The target is an NAD-dependent epimerase/dehydratase family protein from Actinobacteria bacterium ADurb.Bin346, and the sequence shown may be only one domain of it.

Target sequence: MIYGTPDDRNFSKMISFINKRGFFVVFGKGDNLIQPVHVEDVAGAIAAVIEKPATFGKTYEIPGRAPLKYKEMLEIVKSKLGRQFRIYYLPIGISRIAVKLYSRLVPSSSLKPDMIDRMEIDKAYSYENASEDFGYEPMPFETGIEKFIKHLEKN

The binder is a 63-residue minibinder made of three helices.

Starting design: MSKKEKKIEKLFKKYAKEIEGMDPDDIMDYVEKKMDEIADDESEEALEAQSLLITIALAVENQ

The two are predicted to dock like this:
């Protein structure tokens, strides 16, 4: 997951919701792994491989520095926003029932129960080949998300 | 429909009646207030209420 662009639809929506409503919601326990990569690190990797013929014709994983539990990622975001807000961890089973009932009772709703089910896929990657071949060294998520939040605050 | 689903449906209808006639921003304020009242309650009933309230909020935000 790449973040840090002006039109980011992942962290921008999350931060906007938190700023407006003062809370956030996670379906499940937030134990699934993600490995967000800052757009500047992606751009740096592209620039580095263009200049190094030894990388030509190879495929690289260019993830963020480390896989994080989703709940750990949220605690980092909370720390960098400098705001107190509550994170509600809701049971998937109950939440699925609630969405199912809502969609049946309000047929015009676009909500569907399977929207709840997508949260638990682990995503973790190694960048050892990129590090060895072109010195890929992505920033820690704490550094990258802080840069992004500061960017949002200026706009 | 299961016994649990009937219980949740009854609670949903209660919330639906309480928010009847509210515009979206008033509904969101209602949800925020109700969520805060039960935020520290870990009972099954509180989790059911939270899930319904959040479902209402998601529906409002996606209109």
């Amino acid at each position: 997951m790449i973040y840090g662009t002006p039109d980011d639809r992942n962290f921008s929506k999350m931060i906007s919701f938190i700023n407006k409503r003062g809370f956030f919601v996670v379906f499940g326990k937030g134990d699934n792994l993600i490995q967000p990569v800052h757009v500047e690190d992606v751009a740096g990797a592209i620039a580095a491989v263009i200049e190094k013929p030894a990388t030509f014709g190879k495929t690289y994983e260019i993830p963020g520095r480390a896989p994080l539990k989703y709940k750990e990622m949220l605690e980092i975001v909370k720390s960098k926003l400098g705001r107190q807000f509550r994170i509600y961890y809701l049971p998937i089973g109950i939440s699925r029932i609630a969405v199912k009932l809502y969609s049946r009772l309000v047929p015009s709703s676009s909500l569907k129960p399977d929207m709840i089910d997508r949260m638990e896929i682990d995503k973790a990657y190694s960048y050892e080949n990129a590090s060895e071949d072109f010195g890929y060294e992505p920033m820690p998520f704490e550094t990258g998300i802080e840069k992004f939040i500061k960017h949002l605050e200026k706009n | 429909m299961s016994k649990k689903e009937k219980k949740i449906e009854k609670l949903f209808k209660k919330y639906a009646k309480e928010i009847e006639g509210m515009d979206p921003d008033d509904i969101m304020d209602y949800v925020e207030k109700k969520m805060d009242e039960i935020a520290d309650d870990e009972s099954e009933e509180a989790l059911e209420a939270q899930s319904l309230l959040i479902t209402i909020a998601l529906a409002v935000e996606n209109q």

Its first helix lies along the target helix that runs from I94 to L105, with the binder's I8, E9 and F12 resting against L101, Y102 and L105, and its E5 forming a salt bridge with K100. The second helix sits over R21 and Y88: M28 and E32 are at R21, and M35 covers Y88. In the loop that follows, A39 lies on R86 and Y88 while D40 pairs with R86. The third helix fills the centre, where I54 sits among F23, V25, F27 and L90, flanked by L47 at P91, L52 at A98, T55 at Y102 and L58 at F27. Every structure here, and every verdict on whether a substitution helps, hurts or does nothing, comes from computation, not from a laboratory measurement.

The first step is E9V, on helix 1. In this model, E9V appears to leave the binder worse at binding the target, so the parent sequence stays as it was. E9 lies against the target's L101, and V9 still does. The one visible loss is next door, where the binder's E5 no longer forms its salt bridge with K100. That may contribute, but the contacts don't settle the cause.

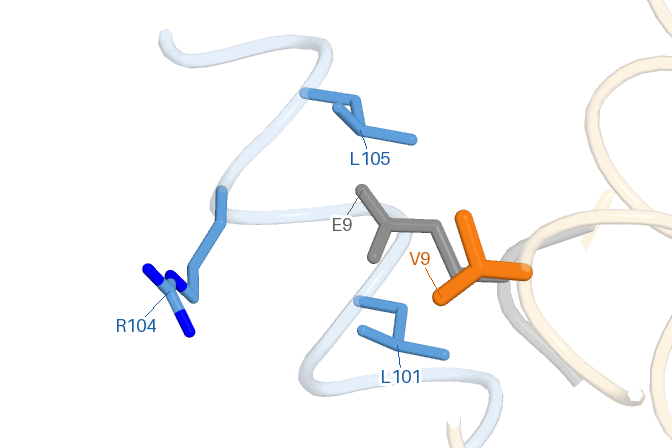
Close-up of E9V, with the old side chain in gray, the new one in orange and the target's L101, R104 and L105 in blue. These views use one predicted model apiece and draw its polar contacts as dashes; the description keeps to bonds found in a majority of the models.

The next step joins two helix 3 substitutions, L47Y/I54H. When the pair is introduced into the parent sequence, predicted binding to the target is greatly weakened, and neither is kept. L47 touches P91, and I54 occupies the nonpolar patch of F23, V25, F27 and L90. With both changed, the model can't place either new side chain reliably. Polar histidine is probably a poor match for that patch, but the two effects can't be separated.

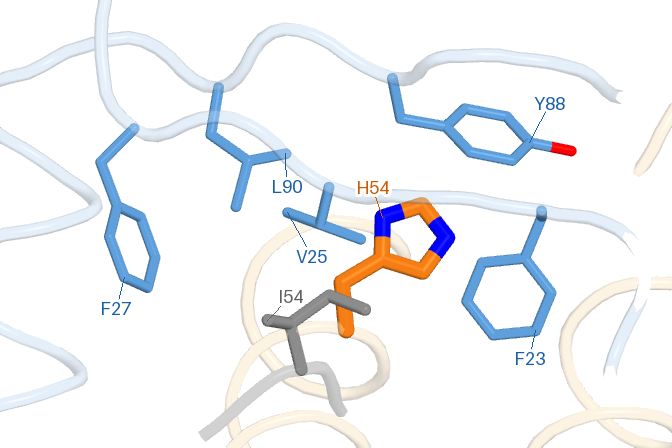
Close-up of I54H among the target residues F23, V25, F27, Y88 and L90.

L52F also falls on helix 3. Per the model, it probably impairs recognition of the target, and the parent sequence is unchanged. L52 sits against A98 on the target helix, whereas F52 has no dependable placement. The likeliest reason is size, since a phenyl ring may be too bulky for the space leucine fills.

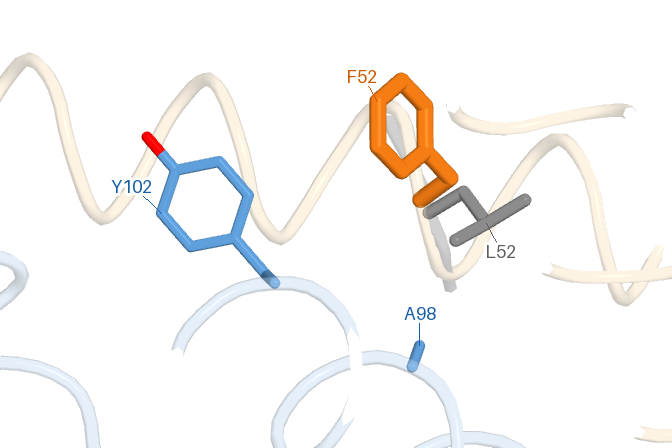
Close-up of L52F beside the target's A98 and Y102.

Then comes F12Y/E32R, one substitution on helix 1 and one on helix 2. Variant F12Y/E32R, scored against the target, shows a predicted gain in affinity and becomes the new parent sequence. F12 touches Y102 and L105; Y12 keeps both, reaches A98 and L101 as well, and hydrogen-bonds to the backbone of A98. E32 gives up its salt bridge with the target's R21, and R32 keeps only the contact with F23. Nearby, the binder's E5 now touches L101 and its M28 touches F17. The wider reach of Y12 may help, but the step doesn't show which substitution matters.

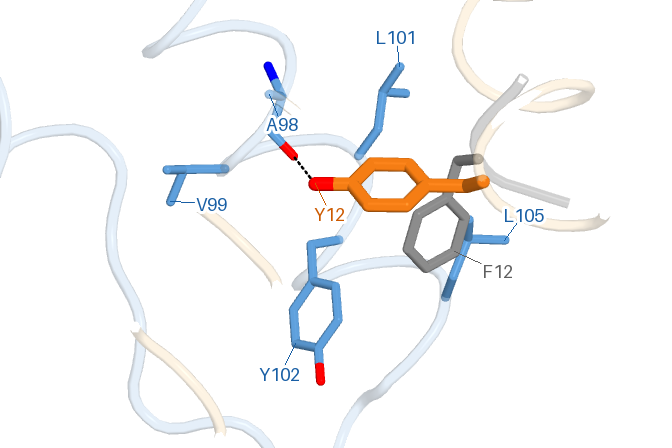
Close-up of F12Y with the target's A98, V99, L101, Y102 and L105.

Position 9 returns with E9I. Its status is predicted affinity retained from the parent sequence, which is not replaced. In the current parent E9 rests on L105, and I9 does the same. Y12 loses its hydrogen bond to A98 and its contacts with A98 and L101, apparently at no cost. Isoleucine probably passes here because it keeps the nonpolar contact with L105.

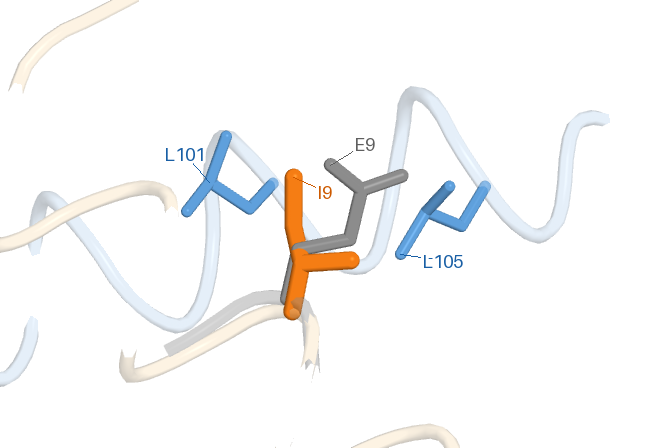
Close-up of E9I near the target's L101 and L105.

Q50M is on helix 3. Under Q50M, binding to the target is predicted to be worse, and glutamine stays. Q50 touches L90; M50 touches L90 and Y88, while the binder's M28 and M35 both gain F23. Against that, Y12 again loses A98 and L101. More nonpolar contact would ordinarily look favorable, so the contacts leave this result unexplained.

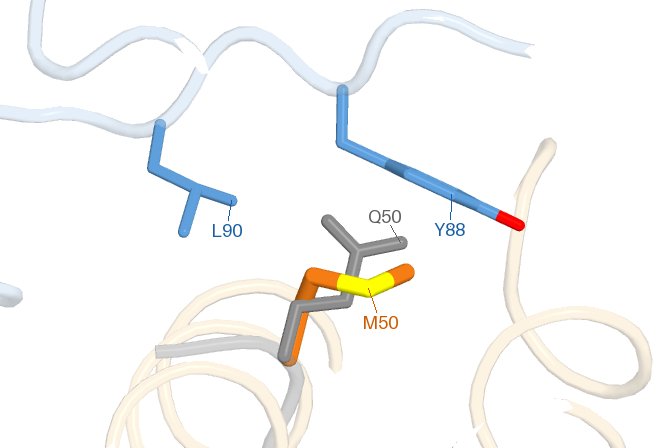
Close-up of Q50M at the target's Y88 and L90.

M28R/M35W changes two methionines on helix 2. In this model, the pair appears to leave the binder worse at binding the target, so both methionines remain. M28 lies on F17 and R21, but R28 brings a second positive charge close to the target's R21. M35 covers Y88, and W35 hardly meets it. The whole binder also settles differently: E9 gains a salt bridge with K100, I8 trades L101 for I94, and Y12 gains I97 but loses its hydrogen bond to A98. Repulsion between the two arginines is a plausible factor, though M35W may be responsible too.

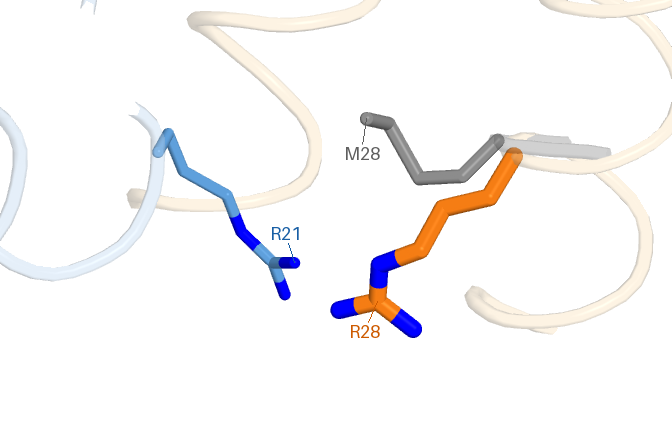
Close-up of M28R with the old binder laid onto the new pose and the target's R21 drawn.

M28F/T55A changes helix 2 and helix 3 together. When this pair is introduced into the parent sequence, predicted binding is greatly weakened, and it is set aside. M28 touches F17 and R21, while T55 touches A98, V99 and Y102. The model gives no trustworthy position for F28 or A55. Alanine is smaller than threonine and could leave a gap, but the fault may equally lie with F28.

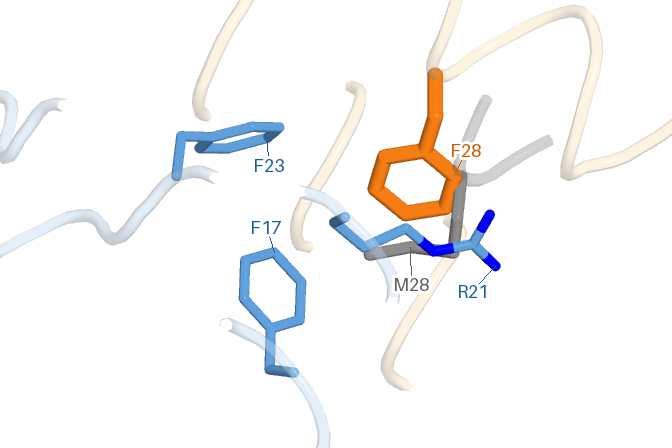
Close-up of M28F near the target's F17, R21 and F23.

M35K tests the helix 2 position over Y88 alone. Per the model, it probably impairs recognition of the target severely, and M35 is retained. Methionine lays a nonpolar side chain on the tyrosine; no reliable placement emerges for K35. Putting a charge where a nonpolar side chain covers an aromatic ring is the probable problem.

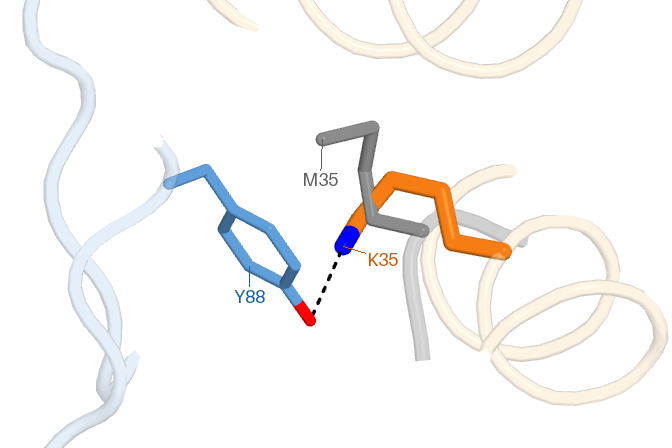
Close-up of M35K at the target's Y88.

E5Y/L52F pairs a helix 1 substitution with one on helix 3. Variant E5Y/L52F, scored against the target, shows a predicted loss in affinity, and the parent sequence stands. E5 holds a salt bridge with K100 and touches L101; Y5 instead touches I97 and hydrogen-bonds to K100. F52 finds no lasting partner where L52 met A98, and Y12 loses its A98 contacts. The bulk of F52 is again a reasonable suspect, though E5Y can't be cleared from this step.

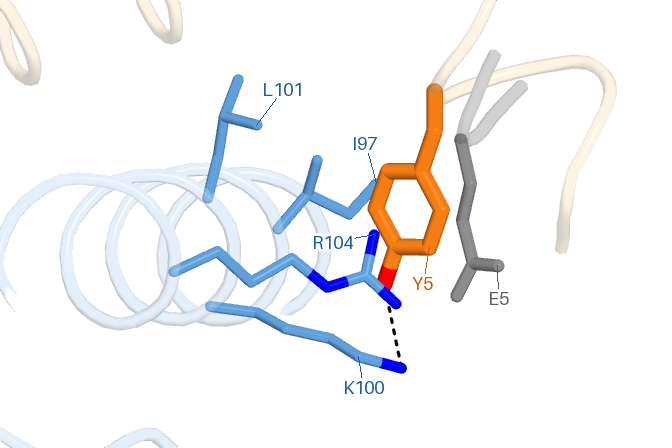
Close-up of E5Y with the target's I97, K100, L101 and R104.

E5M changes position 5 by itself. Its status is predicted affinity retained, with no improvement to carry forward. M5 loses the salt bridge but still touches K100 and L101. Elsewhere, E9 gains L101 and M28 gains F23, while Y12 loses A98 and L101. Nonpolar contact probably makes up for the missing charge pair.

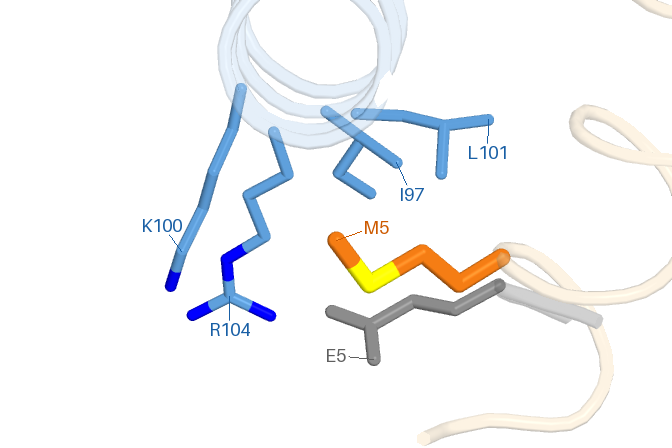
Close-up of E5M with the target's I97, K100, L101 and R104.

E5W puts a large aromatic side chain at the same place. Under E5W, binding to the target is predicted to be unaffected, and the parent sequence again keeps glutamate. W5 touches K100, L101 and R104 without the salt bridge, and Y12 loses its A98 contacts. The broad indole probably compensates through its wider contact.

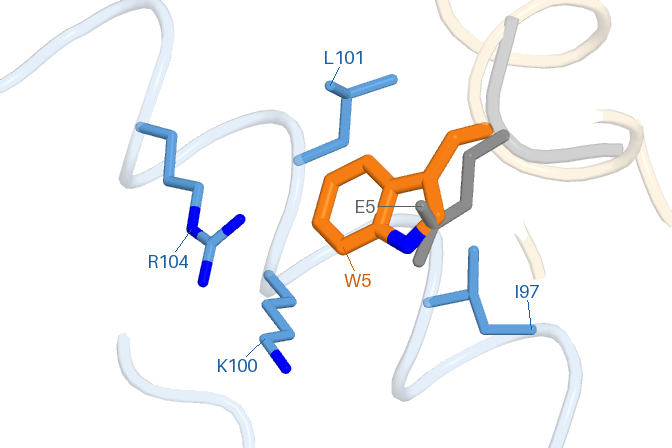
Close-up of E5W with the target's I97, K100, L101 and R104.

M28D gives position 28 a negative charge. In this model, M28D appears to leave the binder far worse at binding the target, and methionine stays. On paper the exchange looks attractive: D28 forms salt bridges with K20 and R21, the backbone of A57 hydrogen-bonds to R21, and Q50 reaches Y88. But the contact with F17 is gone, as are E5's contact with L101 and Y12's with A98. The new charge pairs probably don't repay the lost nonpolar contact.

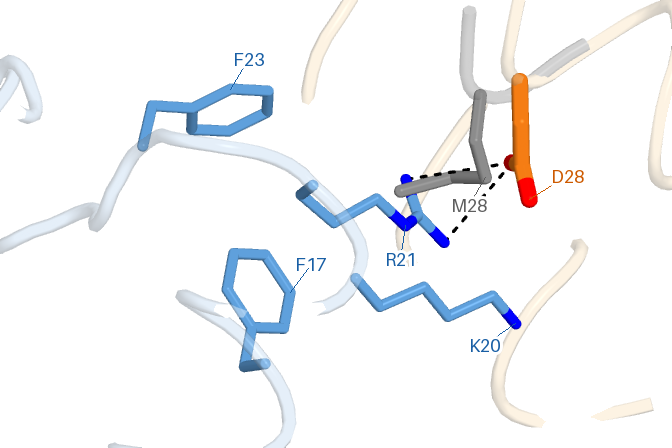
Close-up of M28D with the target's F17, K20, R21 and F23.

Y12V revisits helix 1. When Y12V is introduced into the parent sequence, predicted binding to the target is left essentially unchanged, and tyrosine is kept. Y12 touches A98, L101, Y102 and L105 and hydrogen-bonds to the backbone of A98; V12 keeps only Y102 and L105. I56 picks up Y102, while E5, L52 and L58 each lose a contact. The nonpolar contact with Y102 and L105 is probably enough at this position.

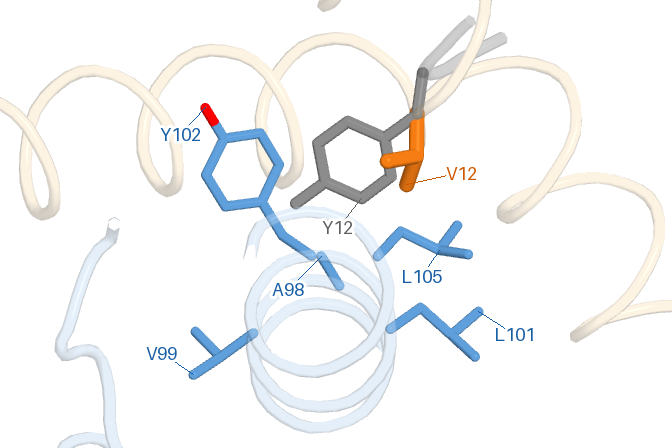
Close-up of Y12V with the target's A98, V99, L101, Y102 and L105.

A39I enlarges a side chain in the loop between helices 2 and 3. Per the model, it probably impairs recognition of the target, so alanine remains. I39 touches R86 and Y88 just as A39 does, I56 gains Y102, and Y12 loses A98 and L101. The extra bulk may crowd this spot, although the contact list doesn't prove it.

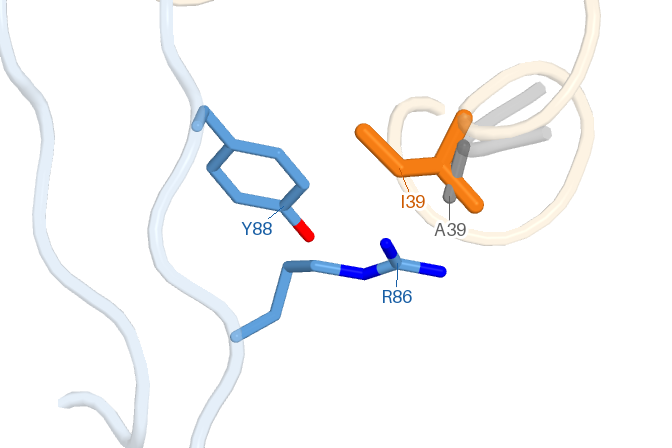
Close-up of A39I at the target's R86 and Y88.

K4M lies near the start of helix 1. Variant K4M, scored against the target, shows a predicted gain in affinity and becomes the parent sequence. K4 touches I97, while M4 touches I94. Around it, E5 forms a salt bridge with R104, I8 gains A98 and Y12 gains V106, though Y12 gives up its A98 contacts. An uncharged, nonpolar side chain probably suits the isoleucines here better than lysine does.

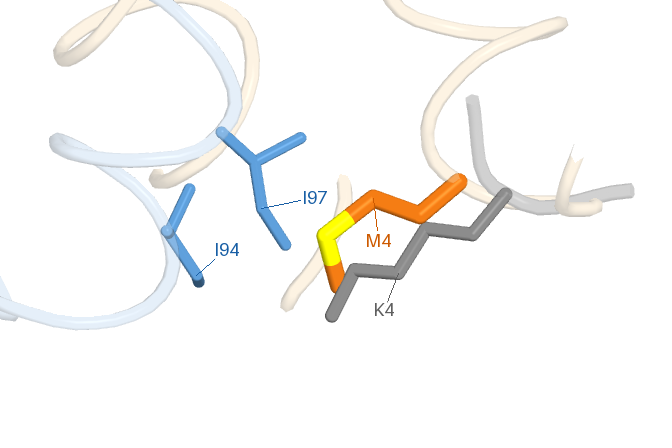
Close-up of K4M near the target's I94 and I97.

The best design of the run is therefore the starting sequence carrying K4M, F12Y and E32R, and it is predicted to bind far better than the start.

Final design: MSKMEKKIEKLYKKYAKEIEGMDPDDIMDYVRKKMDEIADDESEEALEAQSLLITIALAVENQ

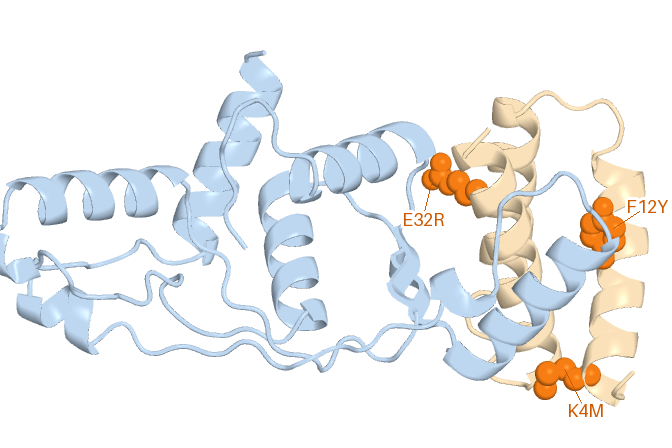
The whole final complex, with the target in pale blue, the binder in pale orange and the side chains that differ from the start as orange spheres.

What this target wants, as far as the predictions go, is a nonpolar core with charges at its edges. In the core, the binder's I54 fills the patch of F23, V25, F27 and L90, L58 covers F27 and L111, and L47 meets P91. The predictions favor leaving these as they are, bearing in mind that L47Y and I54H were tried only together. Position 52 favors leucine over phenylalanine. On helix 2, methionine is favored at 28, against F17 and R21, and at 35, over Y88. Lysine at 35 and aspartate at 28 are both predicted to be very costly, even though the aspartate gains salt bridges.

Along the target's helix, methionine is favored at position 4, and position 12 needs nonpolar contact with Y102 and L105, which tyrosine or valine can supply. Position 5 accepts glutamate, methionine or tryptophan. Position 9 is less clear, since isoleucine is tolerated but valine, tried in an earlier parent, is not. Glutamine at 50 and a small alanine at 39 are worth keeping. At the rim, acidic D25 and E61 pair with R21, and D40 pairs with R86. Arginine at 32 belongs to the best design, but its own share of the gain is unknown. The main things to avoid are charge in place of the helix 2 methionines, extra bulk at 39 and 52, and trusting a new contact to mean a better binder.